Substitutions in a minibinder against a Microbacterium phosphohydrolase

The target was a phosphohydrolase from Microbacterium: MAVMAHRSQTDKSGVAYITHPARVAARFNPATKPLEHCAAWLHDVVEHTDLTLDDLWTAGIHPKVLALVALLTPRAELSTEEYYARIAADPRALAVKVADIDDNTNPARLQKLHLNVRERMKSKYARARQALGLTETEGAH

The starting minibinder was: MKKELKEIFKEAAAIDDKSERIASLISSAGKLMKKYAKEHLSEEELIKLNVEFVKNLALFIAFLNQ

Here is the predicted structure of the unmutated complex.
């Protein structure tokens, strides 16, 4: 199963992770935040594969998890503003989206990008935070 | 449940066609989840069941989509 190992190499200790979804899910304790944990694992599946929400329903994914995945999946019929507004209105979806943005803007990951790309990504996610109502709210300095 | 999911993954992985592999995984996983749901689990228990199920399903989807 070499393909899975190649896709999941993100840990220098030799423990295989699938990359981004696993890191986002790790932000949520599955015992106390099970819906967020599950949604984090699946948040990119509909966006990046041919699978639909109906496929996930057929596979037995709980409706409350599916509702979060639906909110987190960008849709062509929604403006960017509407997409973020709907996420901001659901505390669980908001928490997952913040964790998603934090992972995408991790300084160690950004510093590997060319300056032009890094600045565009910083600008993109700064606008995303503003649209979510989170301007300058991290508090980590 | 983990053992049953691994058997479903193993059977799906033996299918050559990518589309049929994923369809097999989705169908078999759905049947398994329905079996557990018929055991009269509470809403909280069903959500906890999803925690282990979703992690494994996400990993299997990533592998089988390659």
């Amino acid at each position: 199963m070499a393909v899975m190992a190649h896709r999941s190499q993100t840990d220098k200790s030799g423990v295989a992770y699938i990359t981004h979804p696993a890191r986002v899910a790790a932000r949520f304790n599955p015992a106390t935040k099970p819906l967020e944990h599950c949604a984090a694992w699946l948040h990119d599946v509909v966006e990046h594969t041919d699978l639909t929400l109906d496929d996930l329903w057929t596979a037995g994914i709980h409706p409350k998890v599916l509702a979060l995945v639906a909110l987190l999946t960008p849709r062509a019929e929604l403006s960017t503003e509407e997409y973020y507004a709907r996420i901001a209105a659901d505390p669980r979806a908001l928490a997952v989206k913040v964790a998603d943005i934090d992972d995408n803007t991790n300084p160690a990951r950004l510093q590997k990008l060319h300056l032009n790309v890094r600045e565009r990504m910083k600008s993109k996610y700064a606008r995303a935070r503003q649209a979510l109502g989170l301007t300058e709210t991290e508090g980590a300095h | 449940m983990k053992k049953e999911l691994k058997e479903i993954f193993k059977e799906a992985a033996a299918i050559d066609d990518k589309s049929e592999r994923i369809a097999s995984l989705i169908s078999s996983a759905g049947k398994l989840m329905k079996k557990y749901a018929k055991e009269h689990l509470s809403e909280e228990e069903l959500i906890k069941l999803n925690v282990e199920f979703v992690k494994n399903l996400a990993l299997f989807i990533a592998f089988l989509n390659q």

All structures and binding effects described here were predicted by computation, and none was measured.

Round 1 made L46S and V51D in the starting design. Modelled in complex with the target, this variant seemed a far weaker binder. Binder V51, on helix 3, had nestled against target P30, P34 and C38. Aspartate kept C38 and hydrogen-bonded to target H37, but left both prolines, while binder V54 lost target W41. Binder position 46 only grazed target H62 either way, so the likelier cause was a charge placed in a nonpolar patch.

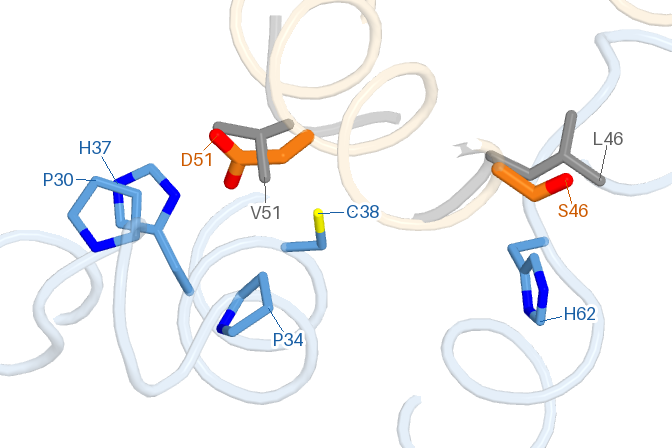
V51D and L46S, with old side chains gray, new ones orange, and target P30, P34, H37, C38 and H62 blue. Each close-up shows one of several predicted models, with close polar atoms joined by dashes; a bond that most other predictions lack is treated as absent in the text.

Round 2 combined F9M and L59I. Predicted binding strength was higher than for the starting design, and both substitutions were carried forward in the running best. Binder position 9, on helix 1, had no lasting target contact before or after. On helix 3, isoleucine met target I18 just as leucine had, and binder N65 gained target T49. The helix end may have sat better, but neither substitution could be credited alone.

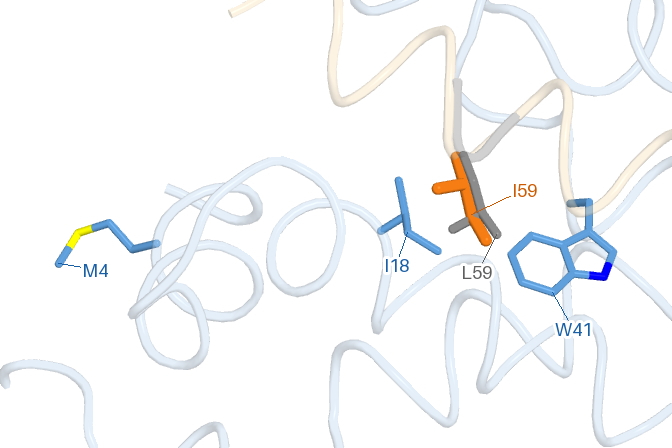
L59I with target M4, I18 and W41.

Round 3 tried I61L on helix 3. The prediction was that this substitution would compromise binding. Binder I61 had rested against target V45 and L51, whereas leucine reached only L51. Binder I22 and I26, on helix 2, also lost target L51. Since the two side chains are equal in size, isoleucine's branching probably helped both helices fit around this spot.

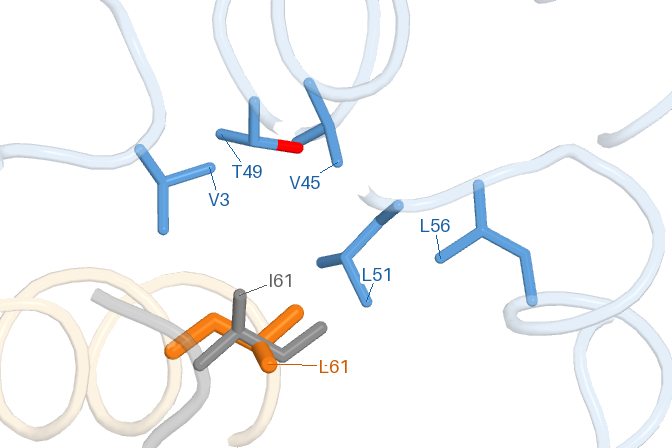
I61L with target V45, T49, L51 and L56.

Round 4 paired A29S with L46K. In the modelled complex the variant seemed about as good a binder as the running best, and it was not kept. Serine, on helix 2, firmed up a glancing contact with target A59, while lysine still only brushed target H62. Binder G30 gained a backbone hydrogen bond to target A59. Binder E43 traded its packing against target H62 for a hydrogen bond and lost its salt bridge to target K64, so gains and losses may have cancelled.

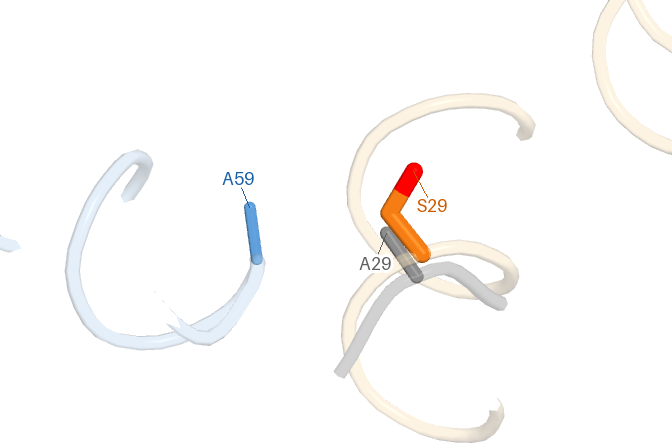
A29S beside target A59.

Round 5 made K55N on helix 3. Computed binding strength fell far below that of the running best. Lysine had lain against target W41, presumably through its hydrocarbon stem. Asparagine instead hydrogen-bonded to target H37 and W41, while binder I22 and I26 lost target L51 and binder L57 lost target I61. The new polar bonds apparently came at the expense of nonpolar contact across the interface.

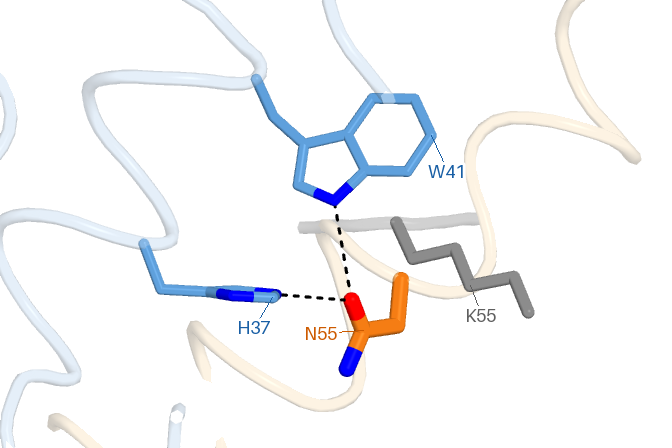
K55N with target H37 and W41.

Round 6 tried A29L, which was expected to leave binding essentially untouched, so the running best stayed. Leucine made fuller contact with target A59 than alanine had, and binder L57 gained target L42. However, binder F53 lost target A59 and binder N50 no longer leaned on target H62. The extra bulk seemed merely to redistribute contact.

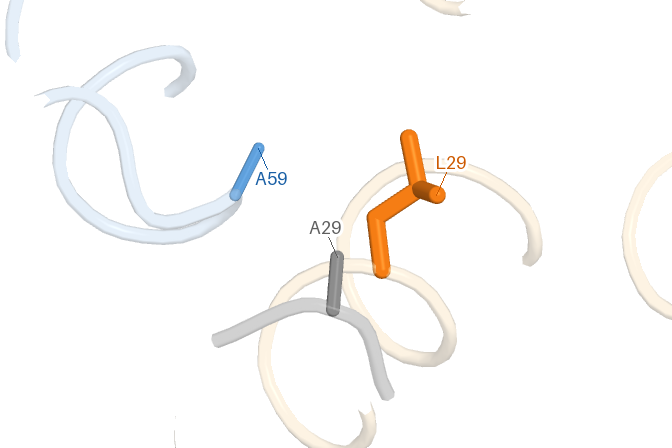
A29L beside target A59.

Round 7 brought G30A and F63N together. As modelled, this variant looked a much weaker binder. Binder G30, on helix 2, had skimmed target T58, A59 and G60, and alanine settled against T58. Near the end of helix 3, binder F63 had touched target S13, but asparagine found no stable partner. Binder L57 also lost target I61. Either crowding by the new methyl group or removal of the ring could have been responsible.

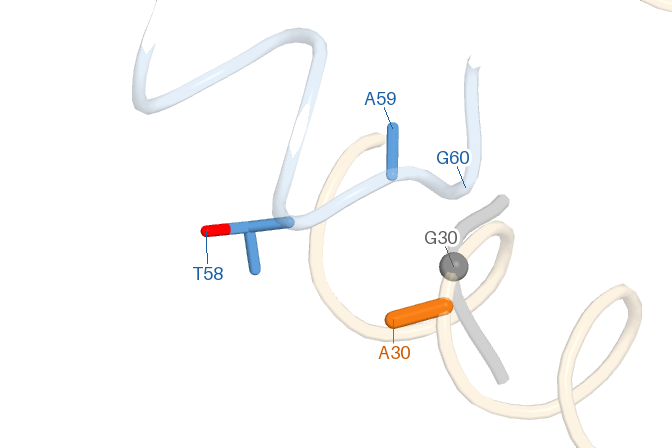
G30A with target T58, A59 and G60.

Round 8 combined L57Y with I61L. Binding was predicted to be weaker than for the running best. Binder L57, on helix 3, had contacted target I61, while tyrosine met target A59, which binder F53 lost. Binder L61 retained both target V45 and L51 this time, although binder I22 again lost target L51. Because I61L had been unfavorable alone, the tyrosine's own effect remained unclear.

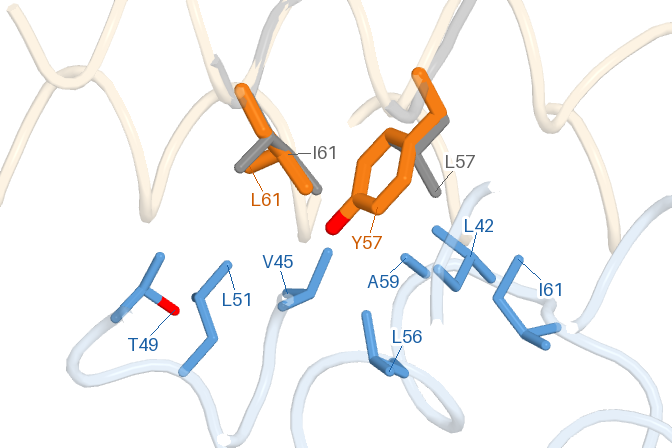
I61L and L57Y with target V45, L51, A59 and I61.

Round 9 made I26Y and A58K. Together they were expected to compromise binding severely. Binder I26 had fitted among target L51, D55, T58 and A59, and binder A58, on helix 3, had sat against target W41. The variant could not be placed reliably on the target, so there were no new contacts to interpret. Both replacements were larger, and one or both plausibly overfilled a snug site.

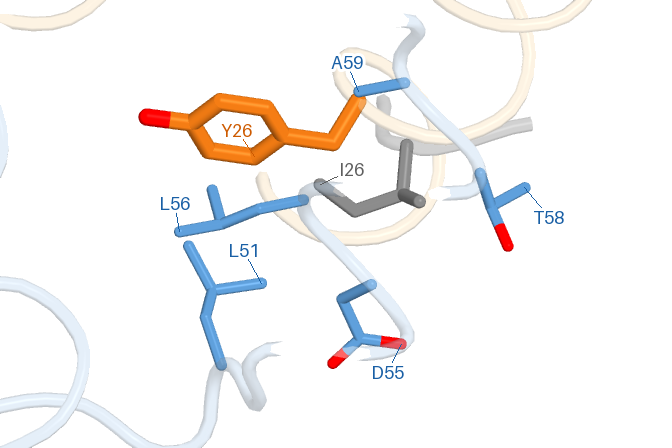
I26Y with target L51, D55, T58 and A59.

Round 10 tested F63G alone. Modelled with the target, the variant appeared to bind far more weakly. Glycine gave up the ring's contact with target S13, binder L57 lost target I61, and binder N65 lost target T49. Glycine also favors helices poorly, so the end of helix 3 may have loosened. Asparagine shares that weakness, which could have mattered in round 7.

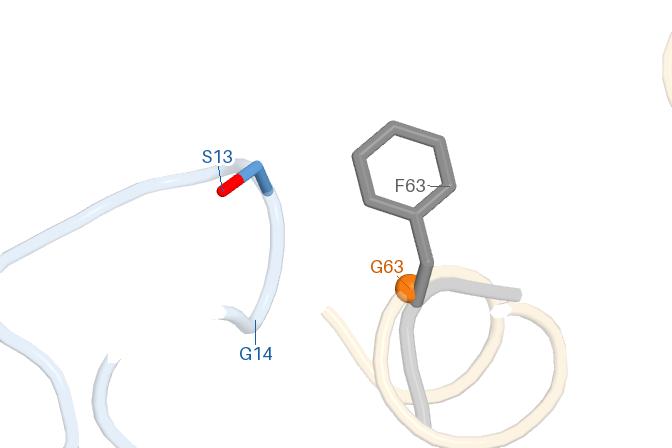
F63G with target S13 and G14.

Round 11 paired A58G with I61V. Predicted binding strength was much lower than for the running best. Without its methyl group, binder position 58 left target W41 and only grazed target I18 and L42. Valine at binder position 61 kept target L51 but no longer reached target V45. Both substitutions removed nonpolar surface from the interface, and their shares of the loss could not be separated.

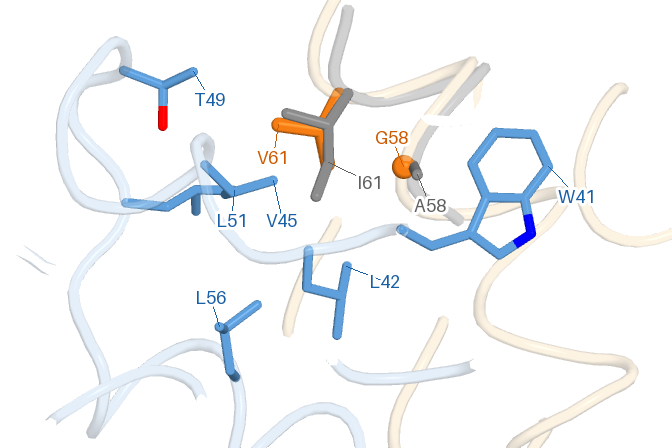
I61V and A58G with target W41, L42, V45 and L51.

Round 12 tried I47V on helix 3. The computation suggested that this substitution would impair binding. Valine touched the same target residues as isoleucine, namely P34, L35 and H62, while binder E43 switched from packing against target H62 to hydrogen-bonding with it. The contacts did not clearly explain the decline, though the shorter side chain may have filled the site less completely.

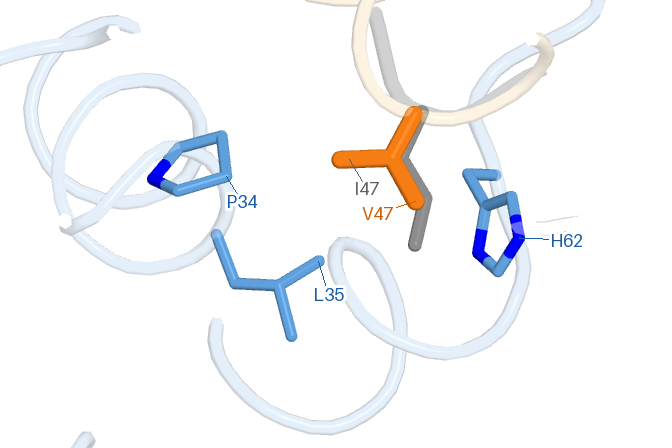
I47V with target P34, L35 and H62.

Round 13 made I26L and I47H. The modelled variant seemed a far poorer binder. Leucine kept target L51, D55 and A59 but lost T58. Histidine left target L35 and H62, lying against target A31 and P34 and hydrogen-bonding to the backbone of target P30. Binder E43 lost target H62 and its salt bridge to target K64, and binder N50 lost its hydrogen bond to the target H62 backbone. That disruption pointed toward the histidine, although it was not tested alone.

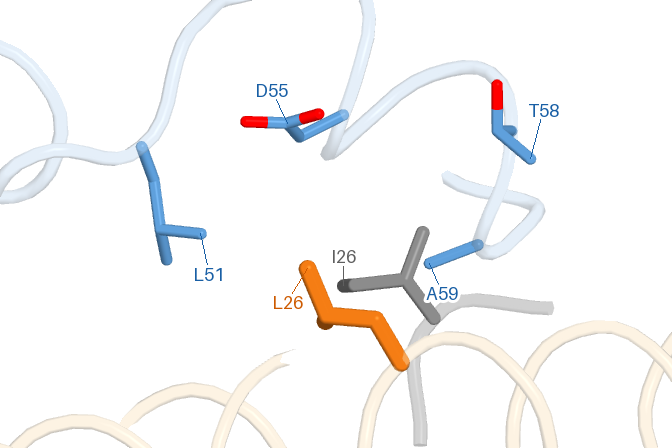
I26L with target L51, D55, T58 and A59.

Round 14 combined M33L and K55F. Computed affinity was far below that of the running best. Leucine, on helix 2, preserved methionine's contact with target G60, and phenylalanine preserved lysine's with target W41. Binder F53 lost target A59, which hardly explained so large a drop. A bulky ring beside the tryptophan or a branched residue beside the glycine might have fitted badly.

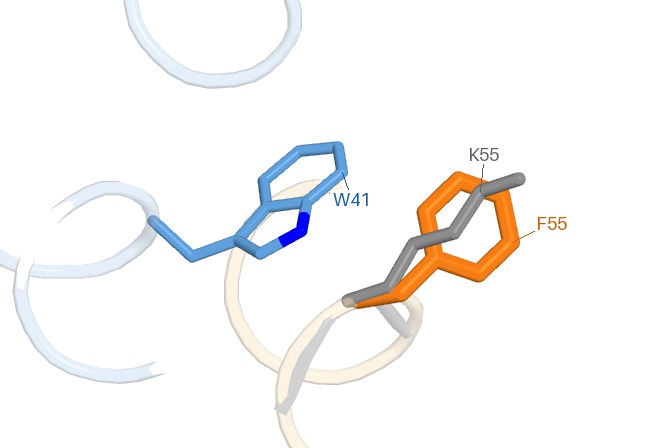
K55F beside target W41.

Round 15 tried I22V with E43L, a pair predicted to weaken binding. Valine still touched target L51. Leucine, early in helix 3, stayed against target H62 and K64 but could not form glutamate's salt bridge to that lysine. Losing the charge pair was a reasonable explanation, though the smaller side chain at binder position 22 may have contributed.

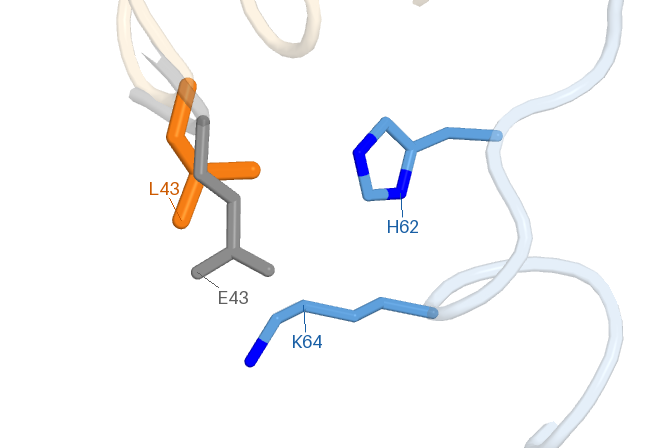
E43L with target H62 and K64.

Round 16 made K55P. Modelled in complex with the target, the variant seemed a stronger binder, and it became the running best. Proline sat against target W41 as lysine had, and binder V51 lost target C38, so no added contact accounted for the gain. Proline usually strains a helix, but a compact, uncharged side chain may have suited the tryptophan better than a long, charged one.

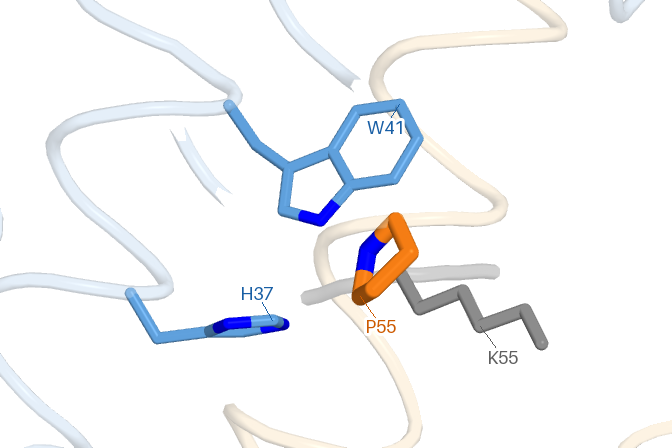
K55P with target H37 and W41.

Round 17 followed with P55A. Predicted binding strength was about level with the running best, so proline stayed. Alanine also rested on target W41, and binder V51 regained target C38. This suggested that the previous gain owed more to a small nonpolar side chain than to proline's special backbone geometry, a reading consistent with the asparagine and phenylalanine variants too.

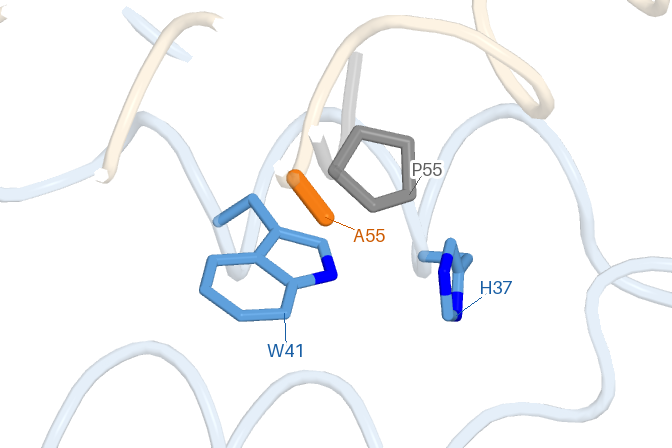
P55A with target H37 and W41.

Round 18 paired V54T with F63K. These were expected to leave binding much as it was, and neither was kept. Threonine, similar in shape to valine, retained target C38 and L42 and exchanged target W41 for target I61. Binder F63 by then lay against target Y17, whereas lysine had no consistent partner, and binder L57 gained target A59. The ring thus seemed dispensable in this setting, perhaps because lysine supports a helix better than glycine or asparagine, although V54T could have masked a loss.

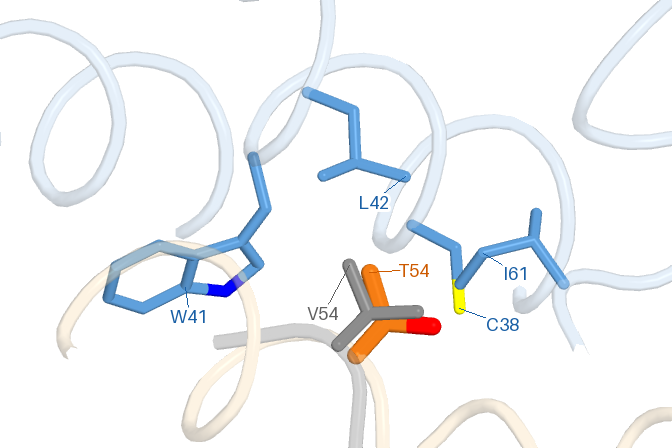
V54T with target C38, W41, L42 and I61.

The best design overall came from round 16, carried F9M, K55P and L59I, and had a confidently modelled interface. It was predicted to bind far better than the starting design, and its sequence was: MKKELKEIMKEAAAIDDKSERIASLISSAGKLMKKYAKEHLSEEELIKLNVEFVPNLAIFIAFLNQ

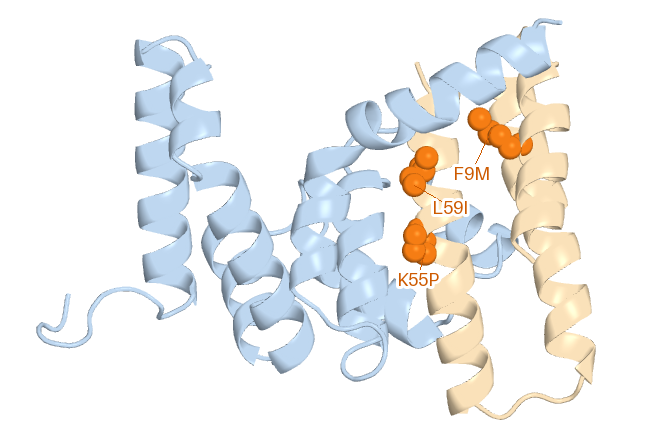
The whole final complex, with the target pale blue, the binder pale orange and the side chains from F9M, K55P and L59I as orange spheres.

For this target, the predictions favored a closely fitted nonpolar face on binder helix 3, supported by helix 2. Target W41 was surrounded by binder V54, P55, A58 and I59, with proline or alanine preferred at position 55. Isoleucine was favored at binder position 47, against target P34, L35 and H62, and at binder position 61, against target V45 and L51. Binder V51 covered target P30 and P34, and binder F53 and L57 covered target I61. From helix 2, binder I22 and I26 met target L51, and binder M33 met target G60. The polar links that appeared worth keeping were from binder E43 to target K64 and from binder N50 to the backbone of target H62.

On the binder, the predictions disfavored asparagine at 55, glycine at 63, and even the conservative I47V and I61L. With less certainty, because these came in pairs, they also argued against a charge at 51, histidine at 47, an aromatic ring at 26 or 55, and replacing alanine at 58 with glycine or lysine. Binder position 29 was forgiving, and position 63 seemed to need a helix-friendly residue more than a ring. No variant that added hydrogen bonds was predicted to bind better, and those that gave up nonpolar contact at 47, 51 or 55 to form them fared far worse.